The target is a DUF6968 domain-containing protein from Streptomycetaceae.

Target sequence: MPELGQVIARRELTSTAADGSTHPVVLEVGMPVQVPAEGGDWYCPCRISGRAGSVERVTAIWGVDSWQALLLALSLFPAELGYGRAPELSWNGGADLALWPDPARYGDDQSDEGGRQQTEARPD

Starting binder sequence: NKELSEAEKEFFIIVESLIDVLEKYHEAKEKGEDTSELKEEFKKLFERLSSVFFENKLNSELVKLFFVNAELHFRKIMASN

The two are predicted to dock like this:
Amino acid sequence: MPELGQVIARRELTSTAADGSTHPVVLEVGMPVQVPAEGGDWYCPCRISGRAGSVERVTAIWGVDSWQALLLALSLFPAELGYGRAPELSWNGGADLALWPDPARYGDDQSDEGGRQQTEARPD
Amino acid sequence: NKELSEAEKEFFIIVESLIDVLEKYHEAKEKGEDTSELKEEFKKLFERLSSVFFENKLNSELVKLFFVNAELHFRKIMASN
Repeated sequence: MPELGQVIARRELTSTAADGSTHPVVLEVGMPVQVPAEGGDWYCPCRISGRAGSVERVTAIWGVDSWQALLLALSLFPAELGYGRAPELSWNGGADLALWPDPARYGDDQSDEGGRQQTEARPD
Repeated sequence: NKELSEAEKEFFIIVESLIDVLEKYHEAKEKGEDTSELKEEFKKLFERLSSVFFENKLNSELVKLFFVNAELHFRKIMASN
């Protein structure tokens, strides 16, 4: 049975119940673990805590190396909570939980007004 | 714009089942228990996952990431005996 181990990434989200009360929902990723048995496969433990209607447990996300295991564990959260699948959750007061990289989320969006200011490229 | 299509929703439901089966498979192997039923369950889930993936031409980065991982595990598990 996997243990979370050393937590290497954590995000606290806010869940808003139907009556308007709020409580934390916590996402945690632990240090990837290489199984000592034959094969040497890796898993990355992760957990979602405090979400209503969910069983709170550590989930092991398997990969062929620590890179893949970690990437998939991080990717599980947008798969489970993104895309409107967790409308009760917010982060930093907003509905965008920022669980998957999106350059527009972190960039300056003033380019919309100057949308024709692109650098030249040779069309062929 | 940020919502999953119905096919993508089904894809991720199957992925959740595959994650659970994979965990049970590794626990059974660690305990030296028989894995034949878990391998058959994994095969059936992976076949469903493949059908959803290819029939609907799913192409998002996140979907492809999980599909490639599932395929790697399928090949490894089926080759183990």

Every structure and binding outcome here is computed rather than measured.

## Mutant 1

How would the binder substitutions E16R and L22K change the predicted interaction with the target?

Result: They would strengthen it. In helix 1, Glu16 forms a salt bridge with target Arg85 but sits near the like-charged Glu80. Arg16 instead pairs with Glu80 and hydrogen-bonds to target Thr59, plausibly outweighing its own closeness to target Arg57. Lys22 rests on target Trp62 as the leucine does, and binder Phe66 gains target Leu76. Neither substitution is tested alone, and both carry forward in the incumbent, the best design so far.

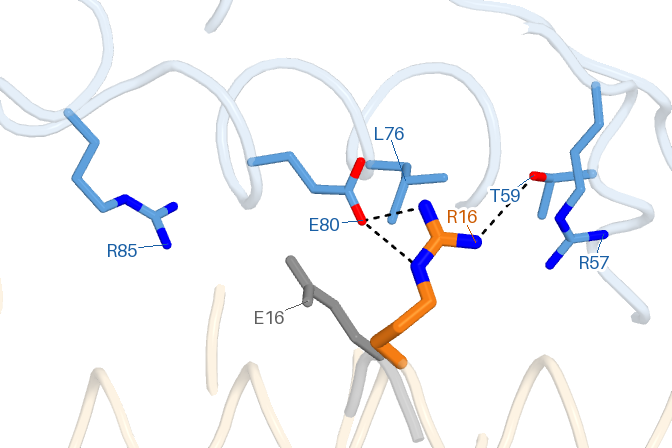
E16R is shown with target Arg57, Thr59, Glu80 and Arg85, with the old side chain gray, the new one orange and target residues blue. Here and below, any dashes link polar atoms that lie close in one sampled model; the text follows the consensus of the predictions, so the two can differ.

## Mutant 2

If L4M and L72Q went into the incumbent, would the modelled complex be more or less stable?

Result: More stable. Flexible Met4, in a loop, keeps the leucine's contacts with target Tyr83 and Arg85 and also reaches Ala79. In helix 3, Gln72 trades packing on target Val64 for a hydrogen bond to Gln68. Either could account for the gain, and both are kept.

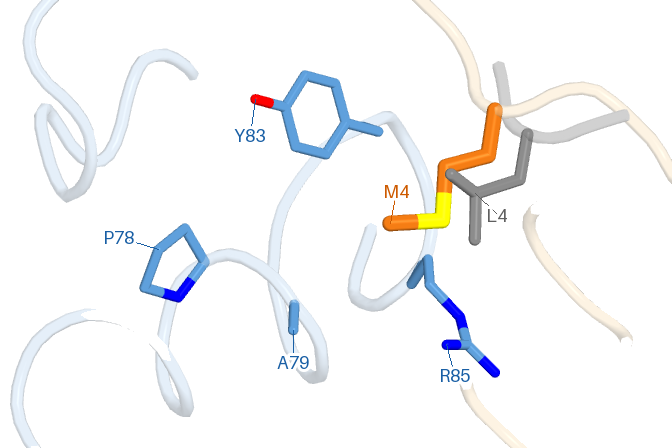
L4M is shown with target Pro78, Ala79, Tyr83 and Arg85.

## Mutant 3

Up, down or flat: how do F12H and L65Y affect predicted binding?

Result: Sharply down. Phe12, in helix 1, lies against target Ala79, which the smaller, more polar histidine only grazes. Tyr65, in helix 3, retains the leucine's contacts with target Leu71 and Leu72. Binder Arg16 and Asn69 lose their hydrogen bonds to target Thr59 and the Trp62 backbone, and new bonds elsewhere apparently fail to compensate.

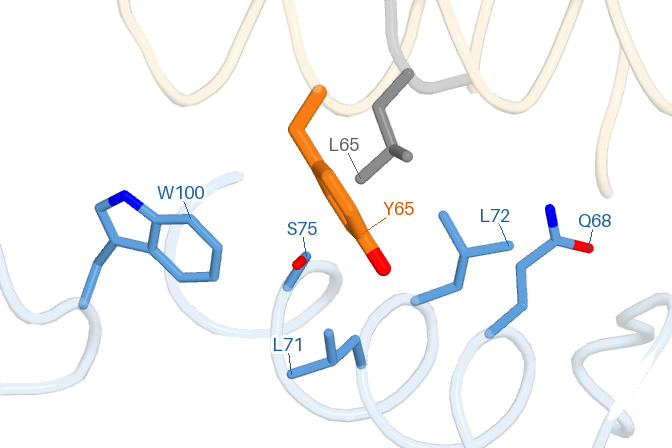
L65Y is shown with target Gln68, Leu71, Leu72, Ser75 and Trp100.

## Mutant 4

In which direction, if any, does F12I move predicted binding?

Result: Steeply downward. Isoleucine is hydrophobic but hardly reaches target Ala79, and binder Leu62 loses target Tyr83 and Trp100. This lone substitution suggests that position 12 needs the size and shape of the phenylalanine ring.

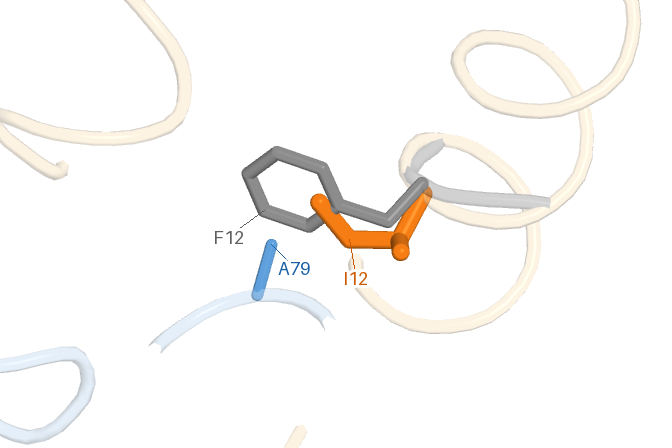
F12I is shown with target Ala79, with the old binder superimposed on the new pose.

## Mutant 5

Is binding expected to be weaker or stronger with K2R and E61A?

Result: Neither, so the incumbent stays. Either basic residue at loop position 2 merely brushes target Tyr83, and position 61 in helix 3 skims target Trp100 with or without its charge. Both seem peripheral.

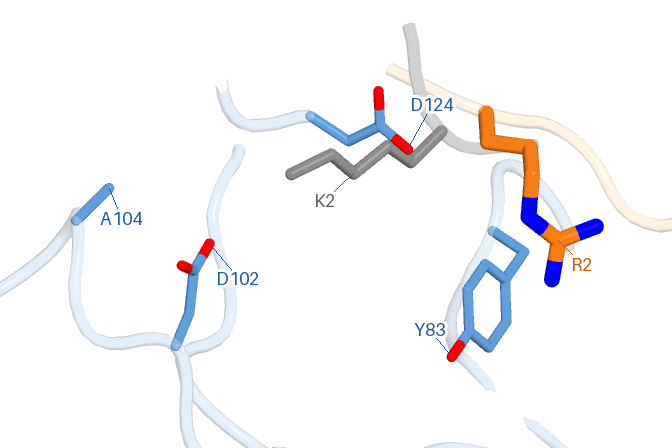
K2R is shown with target Tyr83, Asp102, Ala104 and Asp124.

## Mutant 6

How would E23I change the modelled interaction?

Result: It would weaken it. The incumbent's Glu23, in helix 1, only grazes target Pro2, whereas isoleucine packs against Ala60. However, binder Arg16 loses target Thr59, Leu62 loses target Trp100, and Leu65 loses target Leu71. Fresh contacts appear around target Arg105 and Tyr106, suggesting that the binder shifts at a net cost.

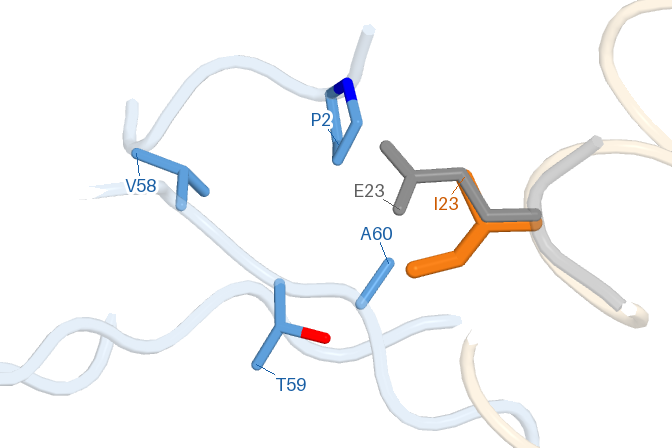
E23I is shown with target Pro2, Val58, Thr59 and Ala60.

## Mutant 7

With E23D and K76Y, would the predicted complex be more or less stable?

Result: Far less stable, with no reliable binding pose. Lys76, in helix 3, forms a salt bridge with target Asp41 that neutral tyrosine cannot reproduce. That is a plausible cause, though shortening the acid at position 23 may also contribute.

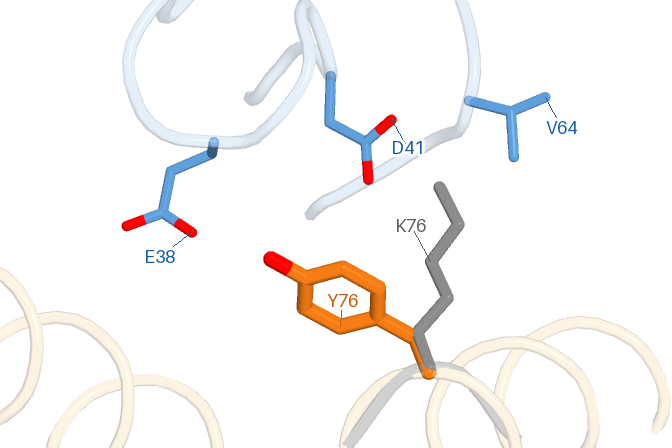
K76Y is shown with target Glu38, Asp41 and Val64, with the mutant superimposed on the earlier pose.

## Mutant 8

Do F66T and H73V send predicted binding up, send it down or leave it flat?

Result: Far down, and the binder cannot be placed with confidence. Both sites are in helix 3. Threonine is probably too small to replace Phe66 against target Leu72, Ser75 and Leu76. Valine's side chain cannot make the hydrogen bond from His73 to the target's Trp62 backbone. Both are also β-branched, which helices tend to disfavor.

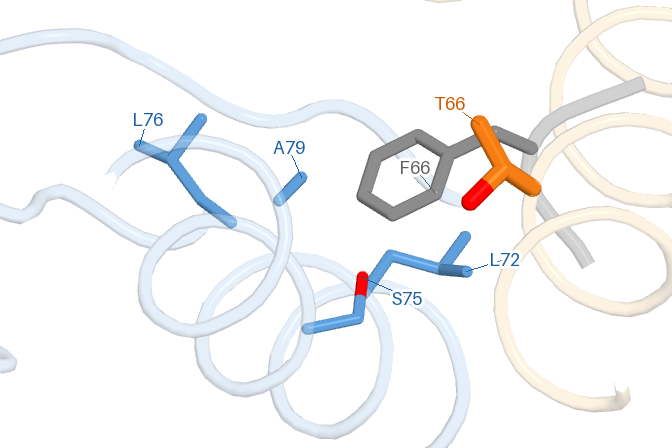
F66T is shown with target Leu72, Ser75, Leu76 and Ala79.

## Mutant 9

Which way, if any, does computed binding move with H26N and L62E?

Result: Strongly downward. Leu62, in helix 3, nestles among target Ser75, Pro78, Ala79, Tyr83 and Trp100. Glutamate keeps only Trp100, probably because charge suits this largely nonpolar patch poorly. In helix 1, Asn26 stays on target Trp62 but gives up the histidine's hydrogen bond to Glu38, so both changes may matter.

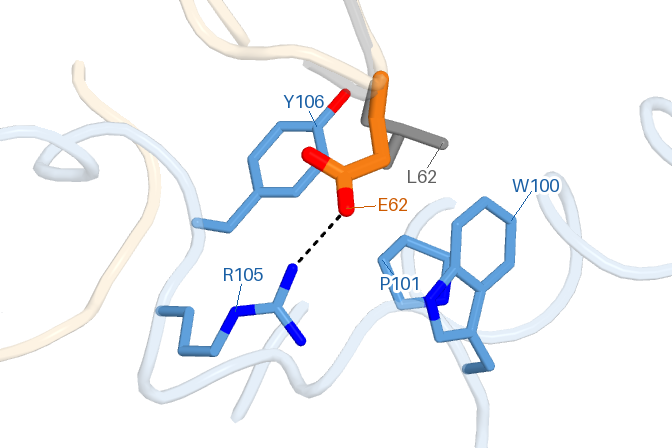
L62E is shown with target Trp100, Pro101, Arg105 and Tyr106, with the old binder superimposed on the new pose.

## Mutant 10

Weaker or stronger in prediction: the binder with L65S and F66K?

Result: Much weaker, and no dependable pose emerges. Binder Leu65 and Phe66 together cover target Leu71, Leu72, Ser75 and Leu76. A small polar residue and a charged one presumably make a poor match for this leucine-rich helical face.

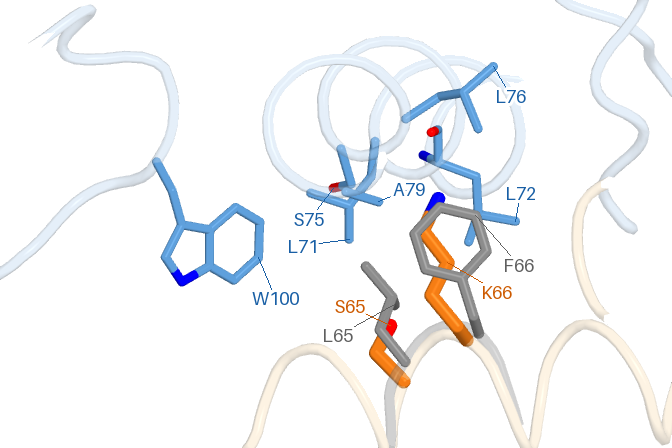
F66K and L65S are shown with target Leu71, Leu72, Leu76 and Trp100, with the mutant superimposed on the earlier pose.

## Mutant 11

How would H73Q alter the predicted interaction?

Result: It would strengthen it, and the mutant becomes the incumbent. His73 packs on target Trp62 and hydrogen-bonds to its backbone, while glutamine only brushes Asp41, Trp62 and Gly63. The benefit may be indirect: binder Asn69 gains a hydrogen bond to target Gln68, Gln72 settles on target Val64, and Lys76 packs against target Asp41.

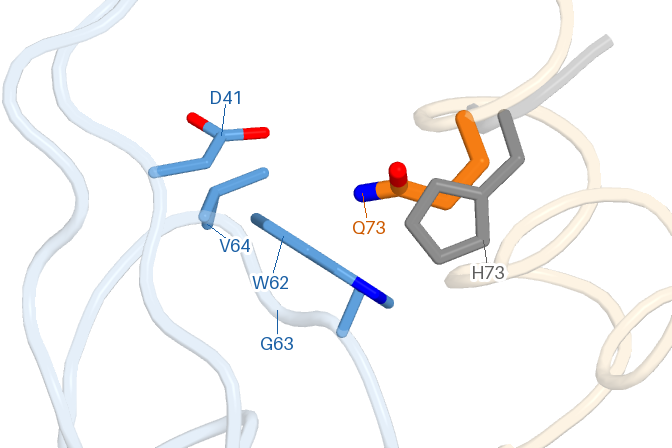
H73Q is shown with target Asp41, Trp62, Gly63 and Val64.

## Mutant 12

If R16N and F66Q were introduced, would the modelled complex be more or less stable?

Result: Much less stable. Short, neutral Asn16 forfeits the arginine's bonds to target Thr59 and Glu80. Gln66 hydrogen-bonds to target Ser75 and stays on Leu76 but loses Leu72. The new polar contact seems a poor exchange for a salt bridge and aromatic packing.

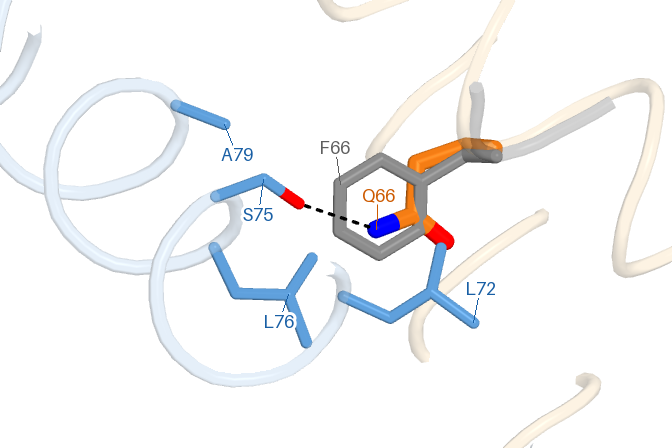
F66Q is shown with target Leu72, Ser75, Leu76 and Ala79.

## Mutant 13

Up, down or flat: what do K2Y and N69L do to predicted binding?

Result: Down by a wide margin. Tyr2 packs on target Tyr83, which the lysine only grazes. In helix 3, Leu69 still meets target Leu72 but lacks the amide that bonds Asn69 to target Gln68 and the Trp62 backbone. That loss is the likelier cause, although neither substitution is isolated.

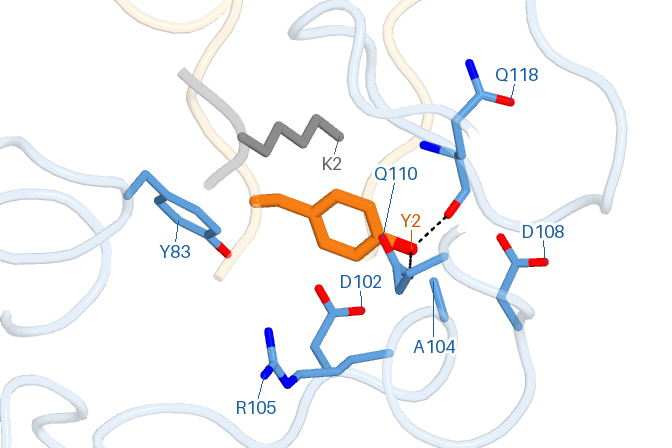
K2Y is shown with target Tyr83, Asp102, Arg105 and their neighbors.

## Mutant 14

In which direction, if any, does F66Y shift expected binding?

Result: Steeply downward. Tyrosine preserves the packing on target Leu72, Ser75 and Leu76, and adds hydrogen bonds to Ser75 and the backbones of both leucines. The contacts alone do not explain the drop. Burying a hydroxyl here may cost more than its bonds repay, consistent with the other polar replacements of Phe66.

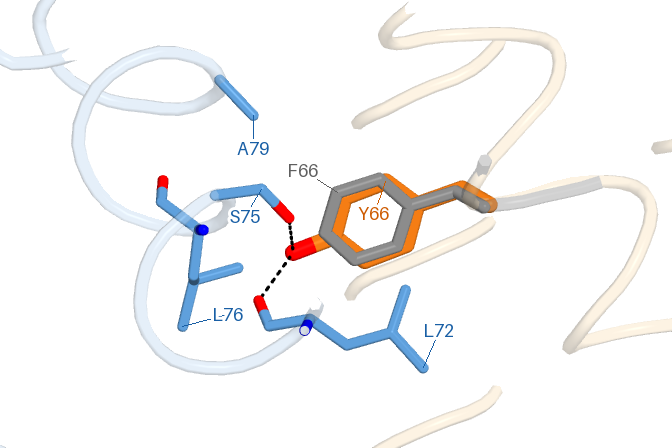
F66Y is shown with target Leu72, Ser75, Leu76 and Ala79.

## Mutant 15

Is the binder with K76R predicted to bind more weakly or more strongly?

Result: Neither, and Lys76 stays. Arginine keeps the salt bridge to target Asp41 and adds packing on Val64 without clear benefit. The positive charge appears to matter more than which residue supplies it.

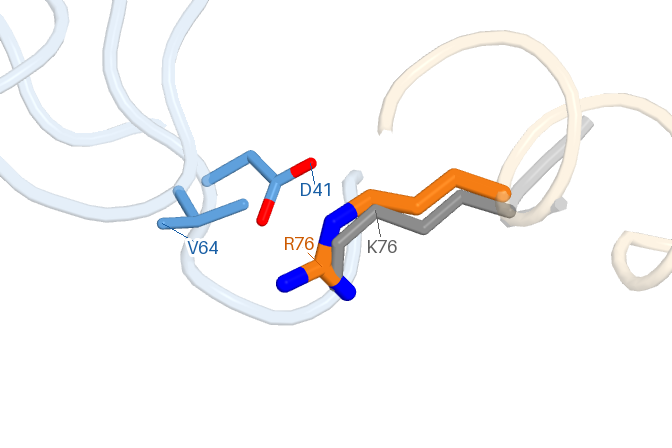
K76R is shown with target Asp41 and Val64.

## Mutant 16

How would K2R and I14L change the computed interaction?

Result: They likely wouldn't change it, and neither is kept. Arg2, like the lysine, only skims target Tyr83. Position 14, in helix 1, makes no lasting contact with the target as either isoleucine or leucine.

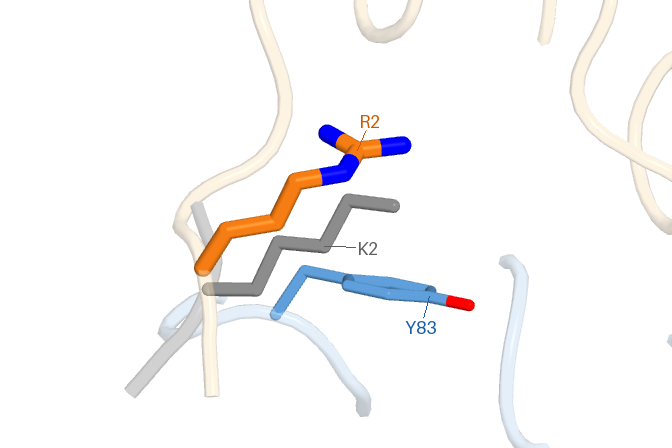
K2R is shown with target Tyr83.

## Mutant 17

With L62F and Q73V, would the predicted complex be more or less stable?

Result: Less stable. Bulkier Phe62 keeps most of the leucine's patch but loses target Tyr83. Val73 only grazes target Trp62, and two contacts gained with Gln73 disappear: binder Asn69 with target Gln68, and binder Gln72 with target Val64. Either substitution could be responsible.

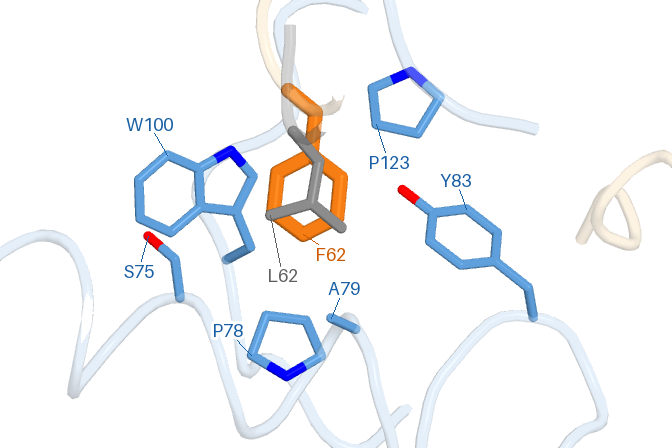
L62F is shown with target Ser75, Pro78, Ala79, Tyr83 and Trp100.

## Mutant 18

Up, down or flat: how does modelled binding respond to R16V and N69R?

Result: Far down, with no trustworthy pose. Val16 can form neither the salt bridge to target Glu80 nor the hydrogen bond to Thr59. Arginine may be too long for the spot where Asn69 links target Gln68 and the Trp62 backbone.

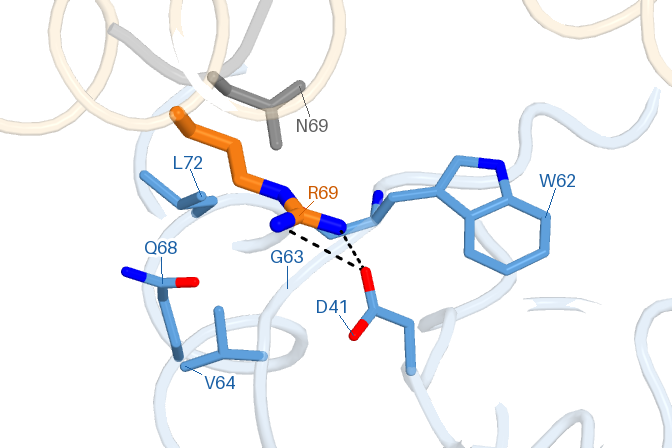
N69R is shown with target Asp41, Trp62, Val64, Gln68 and Leu72.

## Mutant 19

Which way, if any, do F12V and L62A move predicted binding?

Result: Sharply downward. Ala62 makes no sustained contact, vacating the target patch between Ser75 and Trp100. Val12 still touches target Ala79, but given the result for F12I, losing the ring probably contributes too.

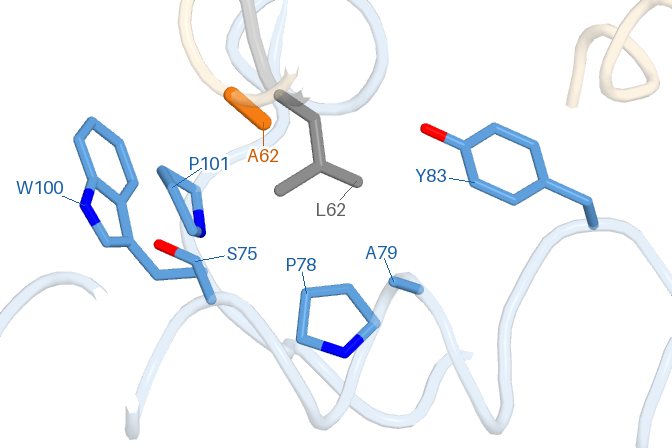
L62A is shown with target Ser75, Pro78, Ala79, Tyr83 and Trp100.

## What the predictions favor

The best design overall is mutant 11, carrying L4M, E16R, L22K, L72Q and H73Q. It is predicted to bind far better than the starting design, with a confidently modelled interface.

Final binder sequence: NKEMSEAEKEFFIIVRSLIDVKEKYHEAKEKGEDTSELKEEFKKLFERLSSVFFENKLNSELVKLFFVNAEQQFRKIMASN

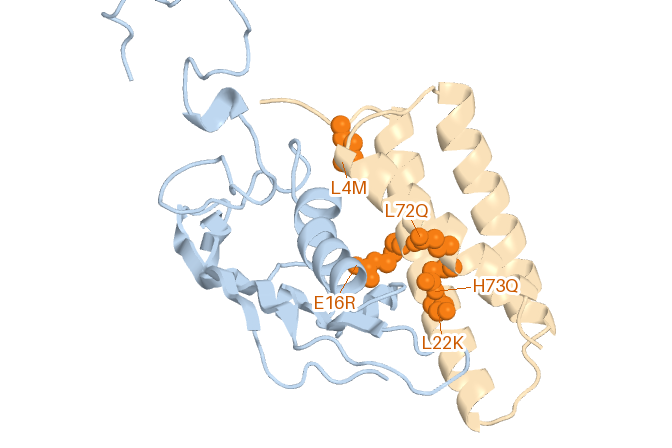
The final complex is shown with the target pale blue, the binder pale orange and the side chains that differ from the start as orange spheres.

The predictions favor nonpolar side chains against the target's helical surface: binder Phe12 on target Ala79, Leu62 among target Pro78, Tyr83 and Trp100, Leu65 on target Leu71 and Leu72, and Phe66 on target Leu72 and Leu76. The evidence is clearest for the two phenylalanines, where even a conservative single substitution brings a large predicted loss.

Around that core, they favor matched polar groups: binder Arg16 for target Glu80 and Thr59, Asn69 for target Gln68 and the Trp62 backbone, and lysine or arginine at 76 for target Asp41. Glutamine is preferred at binder position 73, and glutamate over isoleucine at 23. Binder Met4, Lys22 and Gln72 each come from a favorable pair, so their individual value is uncertain.

The models argue against shrinking the core side chains, adding polarity to them, or removing the bonding groups at 16, 69 and 76. An extra contact does not by itself improve predicted binding, and mild changes at the peripheral binder positions 2, 14 and 61 make little difference.